Scientist: The target is a bacterial DNA-deoxyinosine glycosylase: MKGDDIILIHPYEPVYDKNSKIFILGTFPSVASREANFFYGHPRNRFWKVLACLTQNDVPQNIEEKKSMLLDNNIALWDVIKSCDIEKSKDSSIINPVPNDLSEIFAEASIKAVFANGRKAQELYTKFCYPKTGIKAIFLPSTSPANASYNMERLIKEWSIILEYFK

The starting minibinder is: SVSTMIRQGIIILERFLKRGQLENMIKAAKKLYRKIKKIKGGDPKLAKLFKKFLKKLQKAKNLKEAEKILEKFKKEFEASQ

Predicted complex (target, then binder):
Amino acid sequence: MKGDDIILIHPYEPVYDKNSKIFILGTFPSVASREANFFYGHPRNRFWKVLACLTQNDVPQNIEEKKSMLLDNNIALWDVIKSCDIEKSKDSSIINPVPNDLSEIFAEASIKAVFANGRKAQELYTKFCYPKTGIKAIFLPSTSPANASYNMERLIKEWSIILEYFK
Amino acid sequence: SVSTMIRQGIIILERFLKRGQLENMIKAAKKLYRKIKKIKGGDPKLAKLFKKFLKKLQKAKNLKEAEKILEKFKKEFEASQ
Repeated sequence: MKGDDIILIHPYEPVYDKNSKIFILGTFPSVASREANFFYGHPRNRFWKVLACLTQNDVPQNIEEKKSMLLDNNIALWDVIKSCDIEKSKDSSIINPVPNDLSEIFAEASIKAVFANGRKAQELYTKFCYPKTGIKAIFLPSTSPANASYNMERLIKEWSIILEYFK
Repeated sequence: SVSTMIRQGIIILERFLKRGQLENMIKAAKKLYRKIKKIKGGDPKLAKLFKKFLKKLQKAKNLKEAEKILEKFKKEFEASQ
């Protein structure tokens, strides 16, 4: 590692229990999420609103409500990347990715489906995680505010496939 | 808004209908109605329209009836917009 590189380490434990049936994976927490101390913390990220709609809950307002909504609906949550580097002289692209180890989650929970929040998450999962898990990730359009082509109605429509796995 | 809530709700109801899950469809419609009634400064006209739809849906004997009831509601809802 060169002296001007910055190492980023994923700060959050996965959210799951033995009853988790679906697993939703992003790439790595955004700056806003890391500042908010939880997944998808950017005020304009639609993740919590989309899940609240699909699970017919009020939008969760704090970390405990977010965890409860996930666990009560048998949803596991994490990201593909455990650590990566960022060169100070370049934009924030992911360099030297080290994936999270998903094996404990798959051993403890009977995961029936894996969903990737965004194309990058799907690509990285396929490269680093799929060979061990044996379950292909189903693509979901990113809930990030940067994904301007998807409004709330389009996101809800595409994300509603997860309802097929709640049985 | 109530209109937005109904539009989003229709997507969910259609997913359950497509999956053959009538009981879950009815449960989801009941939850949606409760949310519609909670909105301050809501829309009494849309709330009554949705209540009429819900009552018919609860009496549906099969998925074919539920589909017809939903399609009629969708037409009435769009006409009210």

Colleague: All structures and binding effects here are computed predictions, not measurements.

Scientist: Binder R15, in helix 1, has no assignable contacts because the starting design docks uncertainly. Does the R15T variant lose affinity?

Colleague: No, predicted affinity is preserved, and the start remains our reference. T15 hydrogen-bonds to target S160 and rests against L163, without evident benefit.

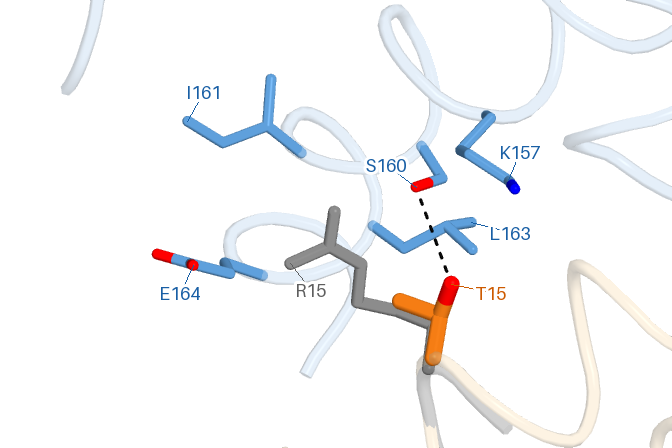
R15T near target S160 and L163, with the old side chain gray, the new one orange and target residues blue. The close-ups each come from a single predicted structure, whose polar contacts are dashed; some don't hold up in repeat predictions, and the text doesn't count them.

Scientist: Binder K31 and K35, in helix 2, also lack reliable contacts. True or false: K31I with K35V binds less tightly.

Colleague: True, it is predicted to bind less tightly. Docking remains uncertain, so contacts cannot explain why.

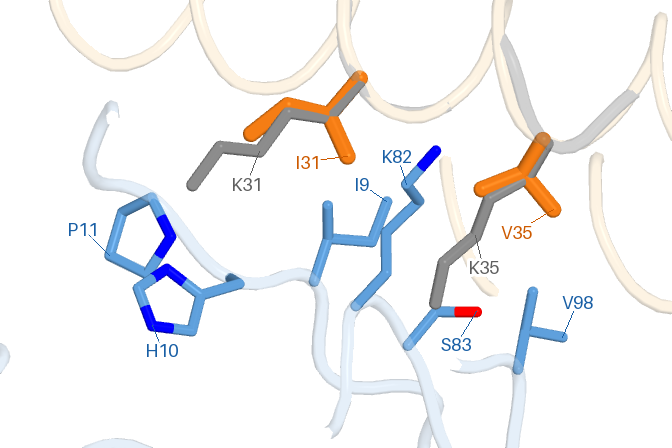
K31I and K35V, with the old binder overlaid on the new pose, near target H10, P11 and K82.

Scientist: Binder F16, in helix 1, has no settled partner either. Is F16W favourable?

Colleague: It is predicted to be neutral, so the reference stands. W16 lies against target L163, but the larger ring brings no apparent advantage.

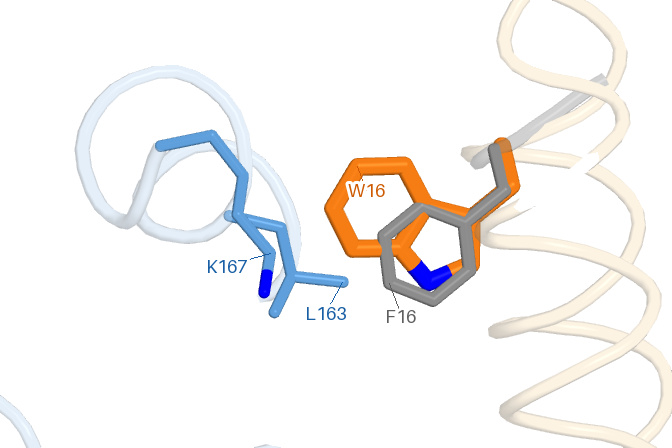
F16W near target L163 and K167.

Scientist: I12V in helix 1 and K35R in helix 2 replace binder residues without defined contacts. Is this variant worse?

Colleague: No, its predicted binding is far better, and it becomes the reference. V12 nestles against target C53 and L54, while R35 hydrogen-bonds to target Q56 and touches N57. Valine plausibly suits the hydrophobic patch and arginine the polar loop, but this pair cannot separate their contributions.

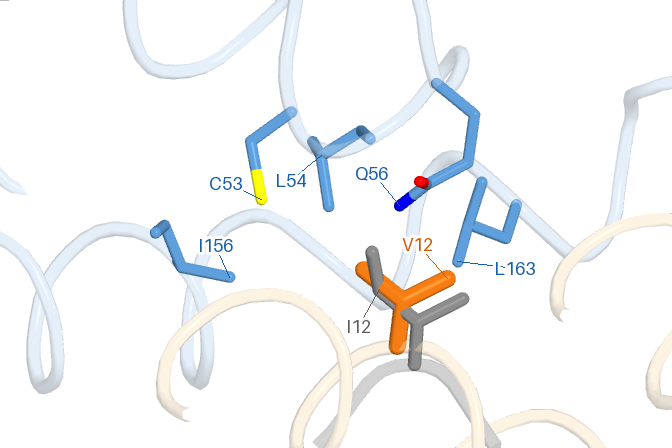
I12V near target C53 and L54.

Scientist: In helix 2, binder L32 grazes target Q56, and R35 has those loop contacts. What do you predict for L32M with R35E?

Colleague: Complex formation is predicted to be strongly disfavoured, with no reliable docking. Glutamate cannot donate arginine's hydrogen bonds and may repel target D58, though methionine could share the blame.

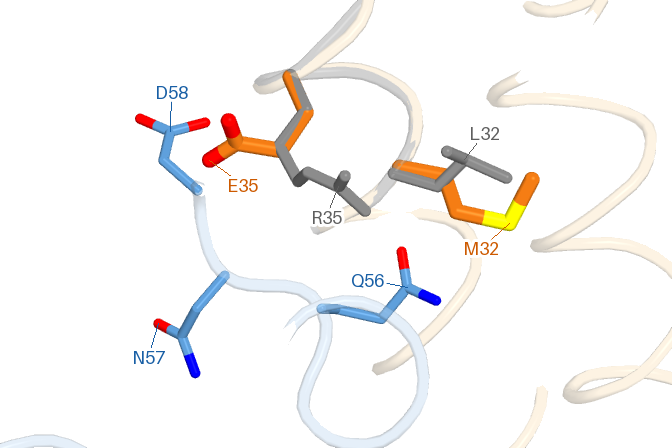
L32M and R35E, overlaid on the earlier design's pose, near target Q56, N57 and D58.

Scientist: Binder V12 touches target C53 and L54, while R15 contacts target S160, I161 and L163 and salt-bridges to E164. Would V12I with R15T strengthen the grip?

Colleague: No, the modelled grip weakens. I12 additionally reaches target L163, and T15 hydrogen-bonds to target S160. Despite gains elsewhere, binder R35 loses its hydrogen bond to target Q56, and binder K38 its salt bridge to target D58, suggesting that the binder shifts.

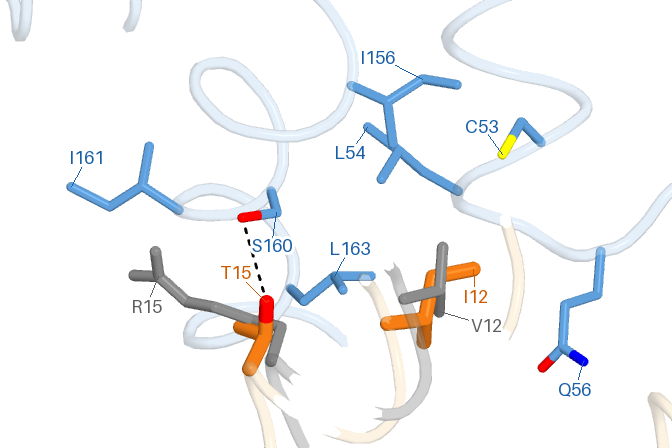
V12I and R15T near target C53, L54, S160 and L163.

Scientist: R15A alone removes that same arginine, with its salt bridge to target E164. Does this variant lose affinity?

Colleague: No, it gains a great deal of predicted affinity and becomes the reference. A15 only brushes target S160 and L163, so new contacts do not explain the gain. Perhaps accommodating arginine here costs more than its salt bridge returns.

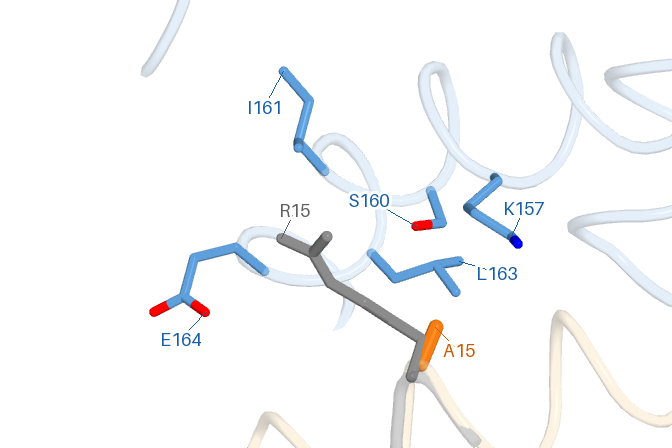
R15A near target S160, L163 and E164.

Scientist: Binder V12 still sits against target C53 and L54. True or false: V12E binds less tightly.

Colleague: True, far less tightly in the prediction, and its placement becomes uncertain. Burying a charge against that hydrophobic patch is probably costly.

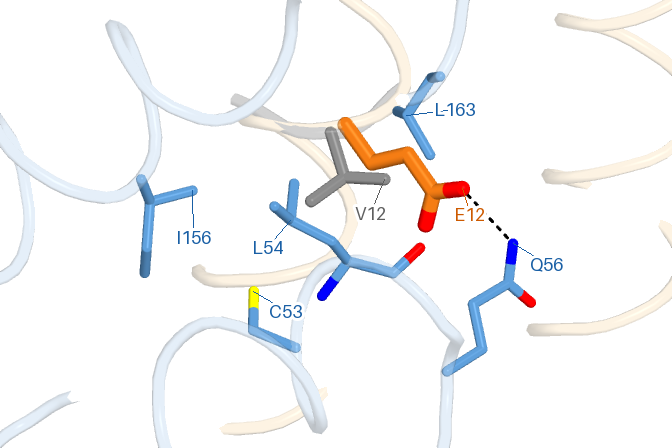
V12E near target C53 and L54.

Scientist: V12S replaces the same valine, and A28R a helix 2 alanine that skims target Q56. Is the pair favourable?

Colleague: No, it is predicted to be very unfavourable, without a dependable binding mode. Serine may sacrifice hydrophobic packing, or arginine may crowd the target loop, or both.

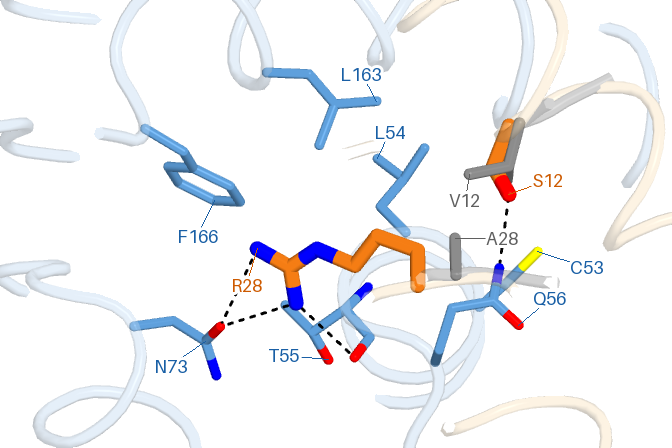
V12S and A28R near target C53, L54 and Q56.

Scientist: Binder R19, in helix 1, salt-bridges to target E164, and N24, in helix 2, hardly reaches target F166 and K167. Is R19F with N24K worse than the reference?

Colleague: No, predicted binding is equivalent, so the pair is not kept. F19 covers target I161, L163 and E164, and K24 hydrogen-bonds to the backbone of target F166. These contacts may simply offset the lost salt bridge.

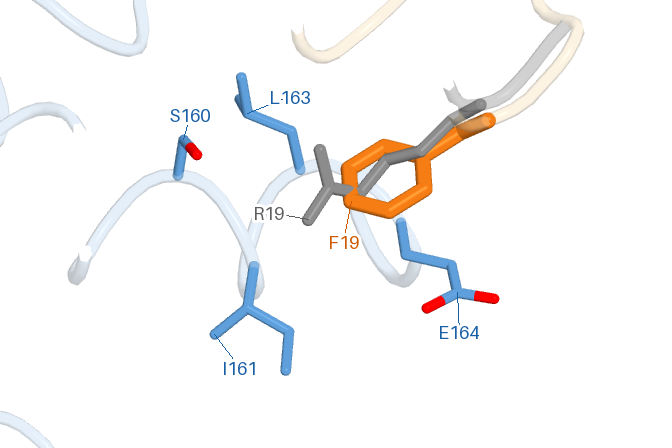
R19F near target I161, L163 and E164.

Scientist: Binder F16 leans on target L163, and R19 pairs with target E164. How would F16Y with R19F affect complex formation?

Colleague: It is predicted to be favoured, making this variant the reference. Y16 keeps the contact with target L163, F19 again covers target I161, L163 and E164, and binder Q21 gains a hydrogen bond to the target's E164 backbone. The two rings may seat this region better, but neither replacement can be credited alone.

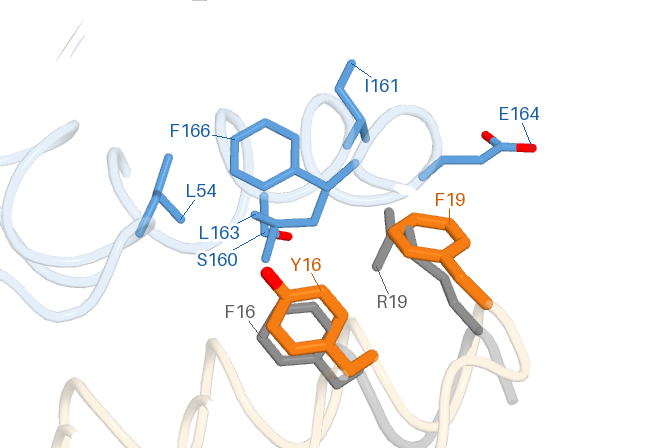
F16Y and R19F near target I161, L163 and E164.

Scientist: Binder loop residue Q21 hydrogen-bonds to the target backbone at L163 and E164 and touches K167. Binder I36, in helix 2, has no consistent target contact. Would Q21M with I36L strengthen the grip?

Colleague: No, predicted binding stays roughly where it was, and the reference is unchanged. M21 touches the same three residues without the hydrogen bonds, while L36 still lacks a steady partner. Methionine's packing may compensate for the lost bonds.

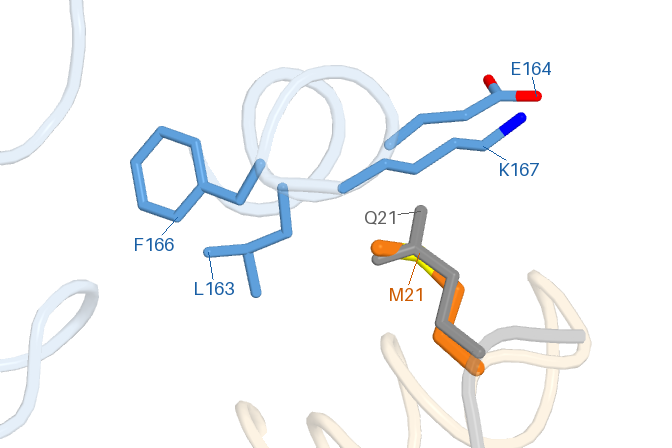
Q21M near target L163, E164 and K167.

Scientist: In helix 1, binder R7 rests on target E153, and V12 on target C53 and L54. Does R7K with V12I lose affinity?

Colleague: Yes, predicted affinity is lost. K7 makes no lasting contact, and I12 adds target L163. New contacts form with target C53 and Q56, but binder Q21 and L32 lose others. Either replacement could be unsettling the fit.

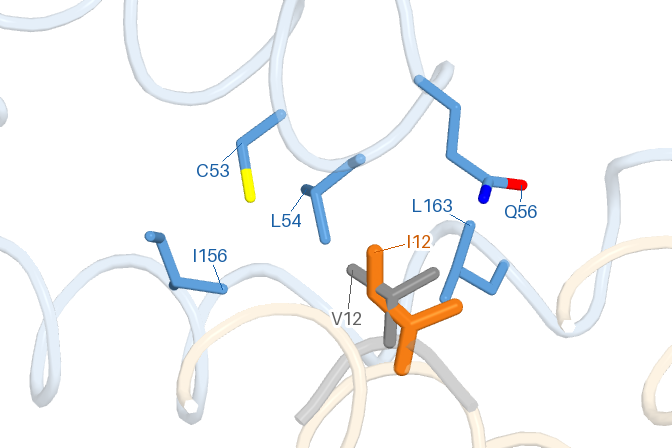
V12I near target C53, L54 and L163.

Scientist: Take V12I alone, at that same hydrophobic patch. True or false: it binds less tightly than the reference.

Colleague: True, predicted binding is weaker. I12 still meets target C53 and L54, and binder Q8, A28 and R35 gain contacts. However, binder R7 leaves target E153, and binder Q21 loses both hydrogen bonds to the target backbone. One extra carbon seems enough to shift the binder, consistent with both paired variants containing V12I.

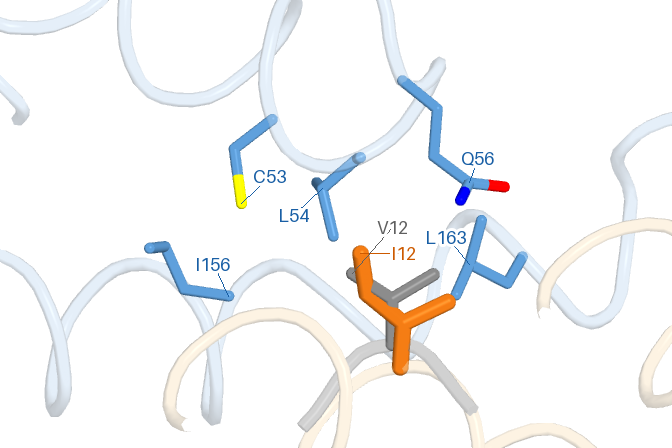
V12I near target C53, L54 and I156.

Scientist: Binder A28 makes only glancing contact with target Q56. Is A28H favourable?

Colleague: It is predicted to be neither favourable nor harmful, and is not kept. H28 lies against target Q56 and hydrogen-bonds to it, but binder V12 loses target C53, and binder Q21 its bond to target E164. The gains and losses probably cancel.

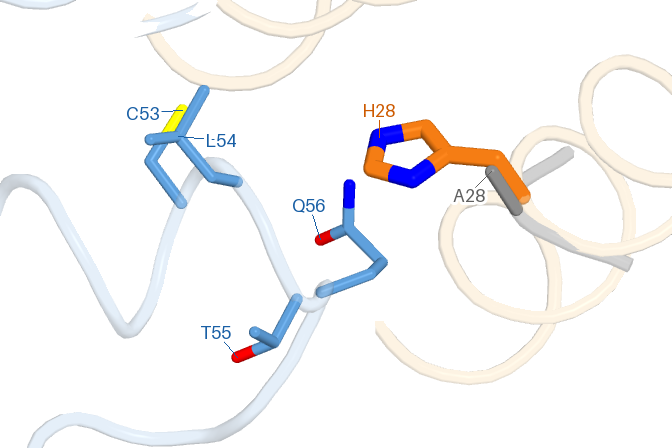
A28H near target T55 and Q56.

Scientist: Which design is best overall?

Colleague: The variant carrying I12V, R15A, F16Y, R19F and K35R, with a confidently modelled interface and far better predicted binding than the start: SVSTMIRQGIIVLEAYLKFGQLENMIKAAKKLYRRIKKIKGGDPKLAKLFKKFLKKLQKAKNLKEAEKILEKFKKEFEASQ

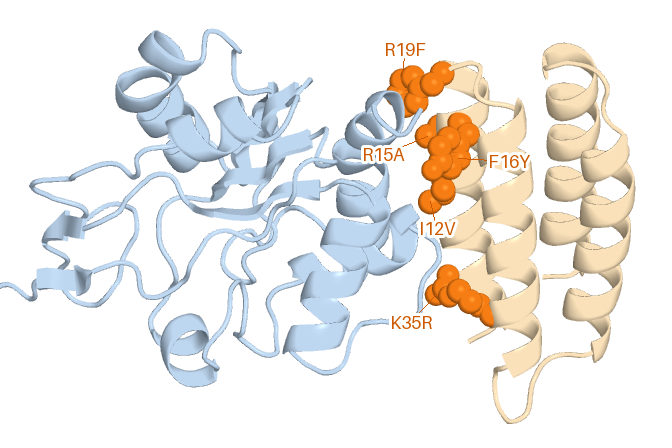
The final complex, with the target pale blue, the binder pale orange and side chains that differ from the start as orange spheres.

Scientist: What does this target want from a binder?

Colleague: The predictions favour largely hydrophobic packing from helix 1. Binder V12 fits target C53 and L54, while binder R7, Q8 and I11 line the target helix around E153 and I156. Alanine is preferred to arginine at binder position 15, and the aromatic pair Y16 and F19 suits the surface around target L163. Binder Q21 bonds to the neighbouring target backbone, though methionine appears tolerated.

From helix 2, they favour positive, hydrogen-bonding side chains: binder K31 meets the backbone of target T55, binder R35 engages target Q56 and D58, and binder K38 also pairs with D58. They argue against glutamate or the larger isoleucine at position 12. Less certainly, since these came in pairs, they also argue against serine there, arginine at 28, and removing the positive charges at 31 and 35.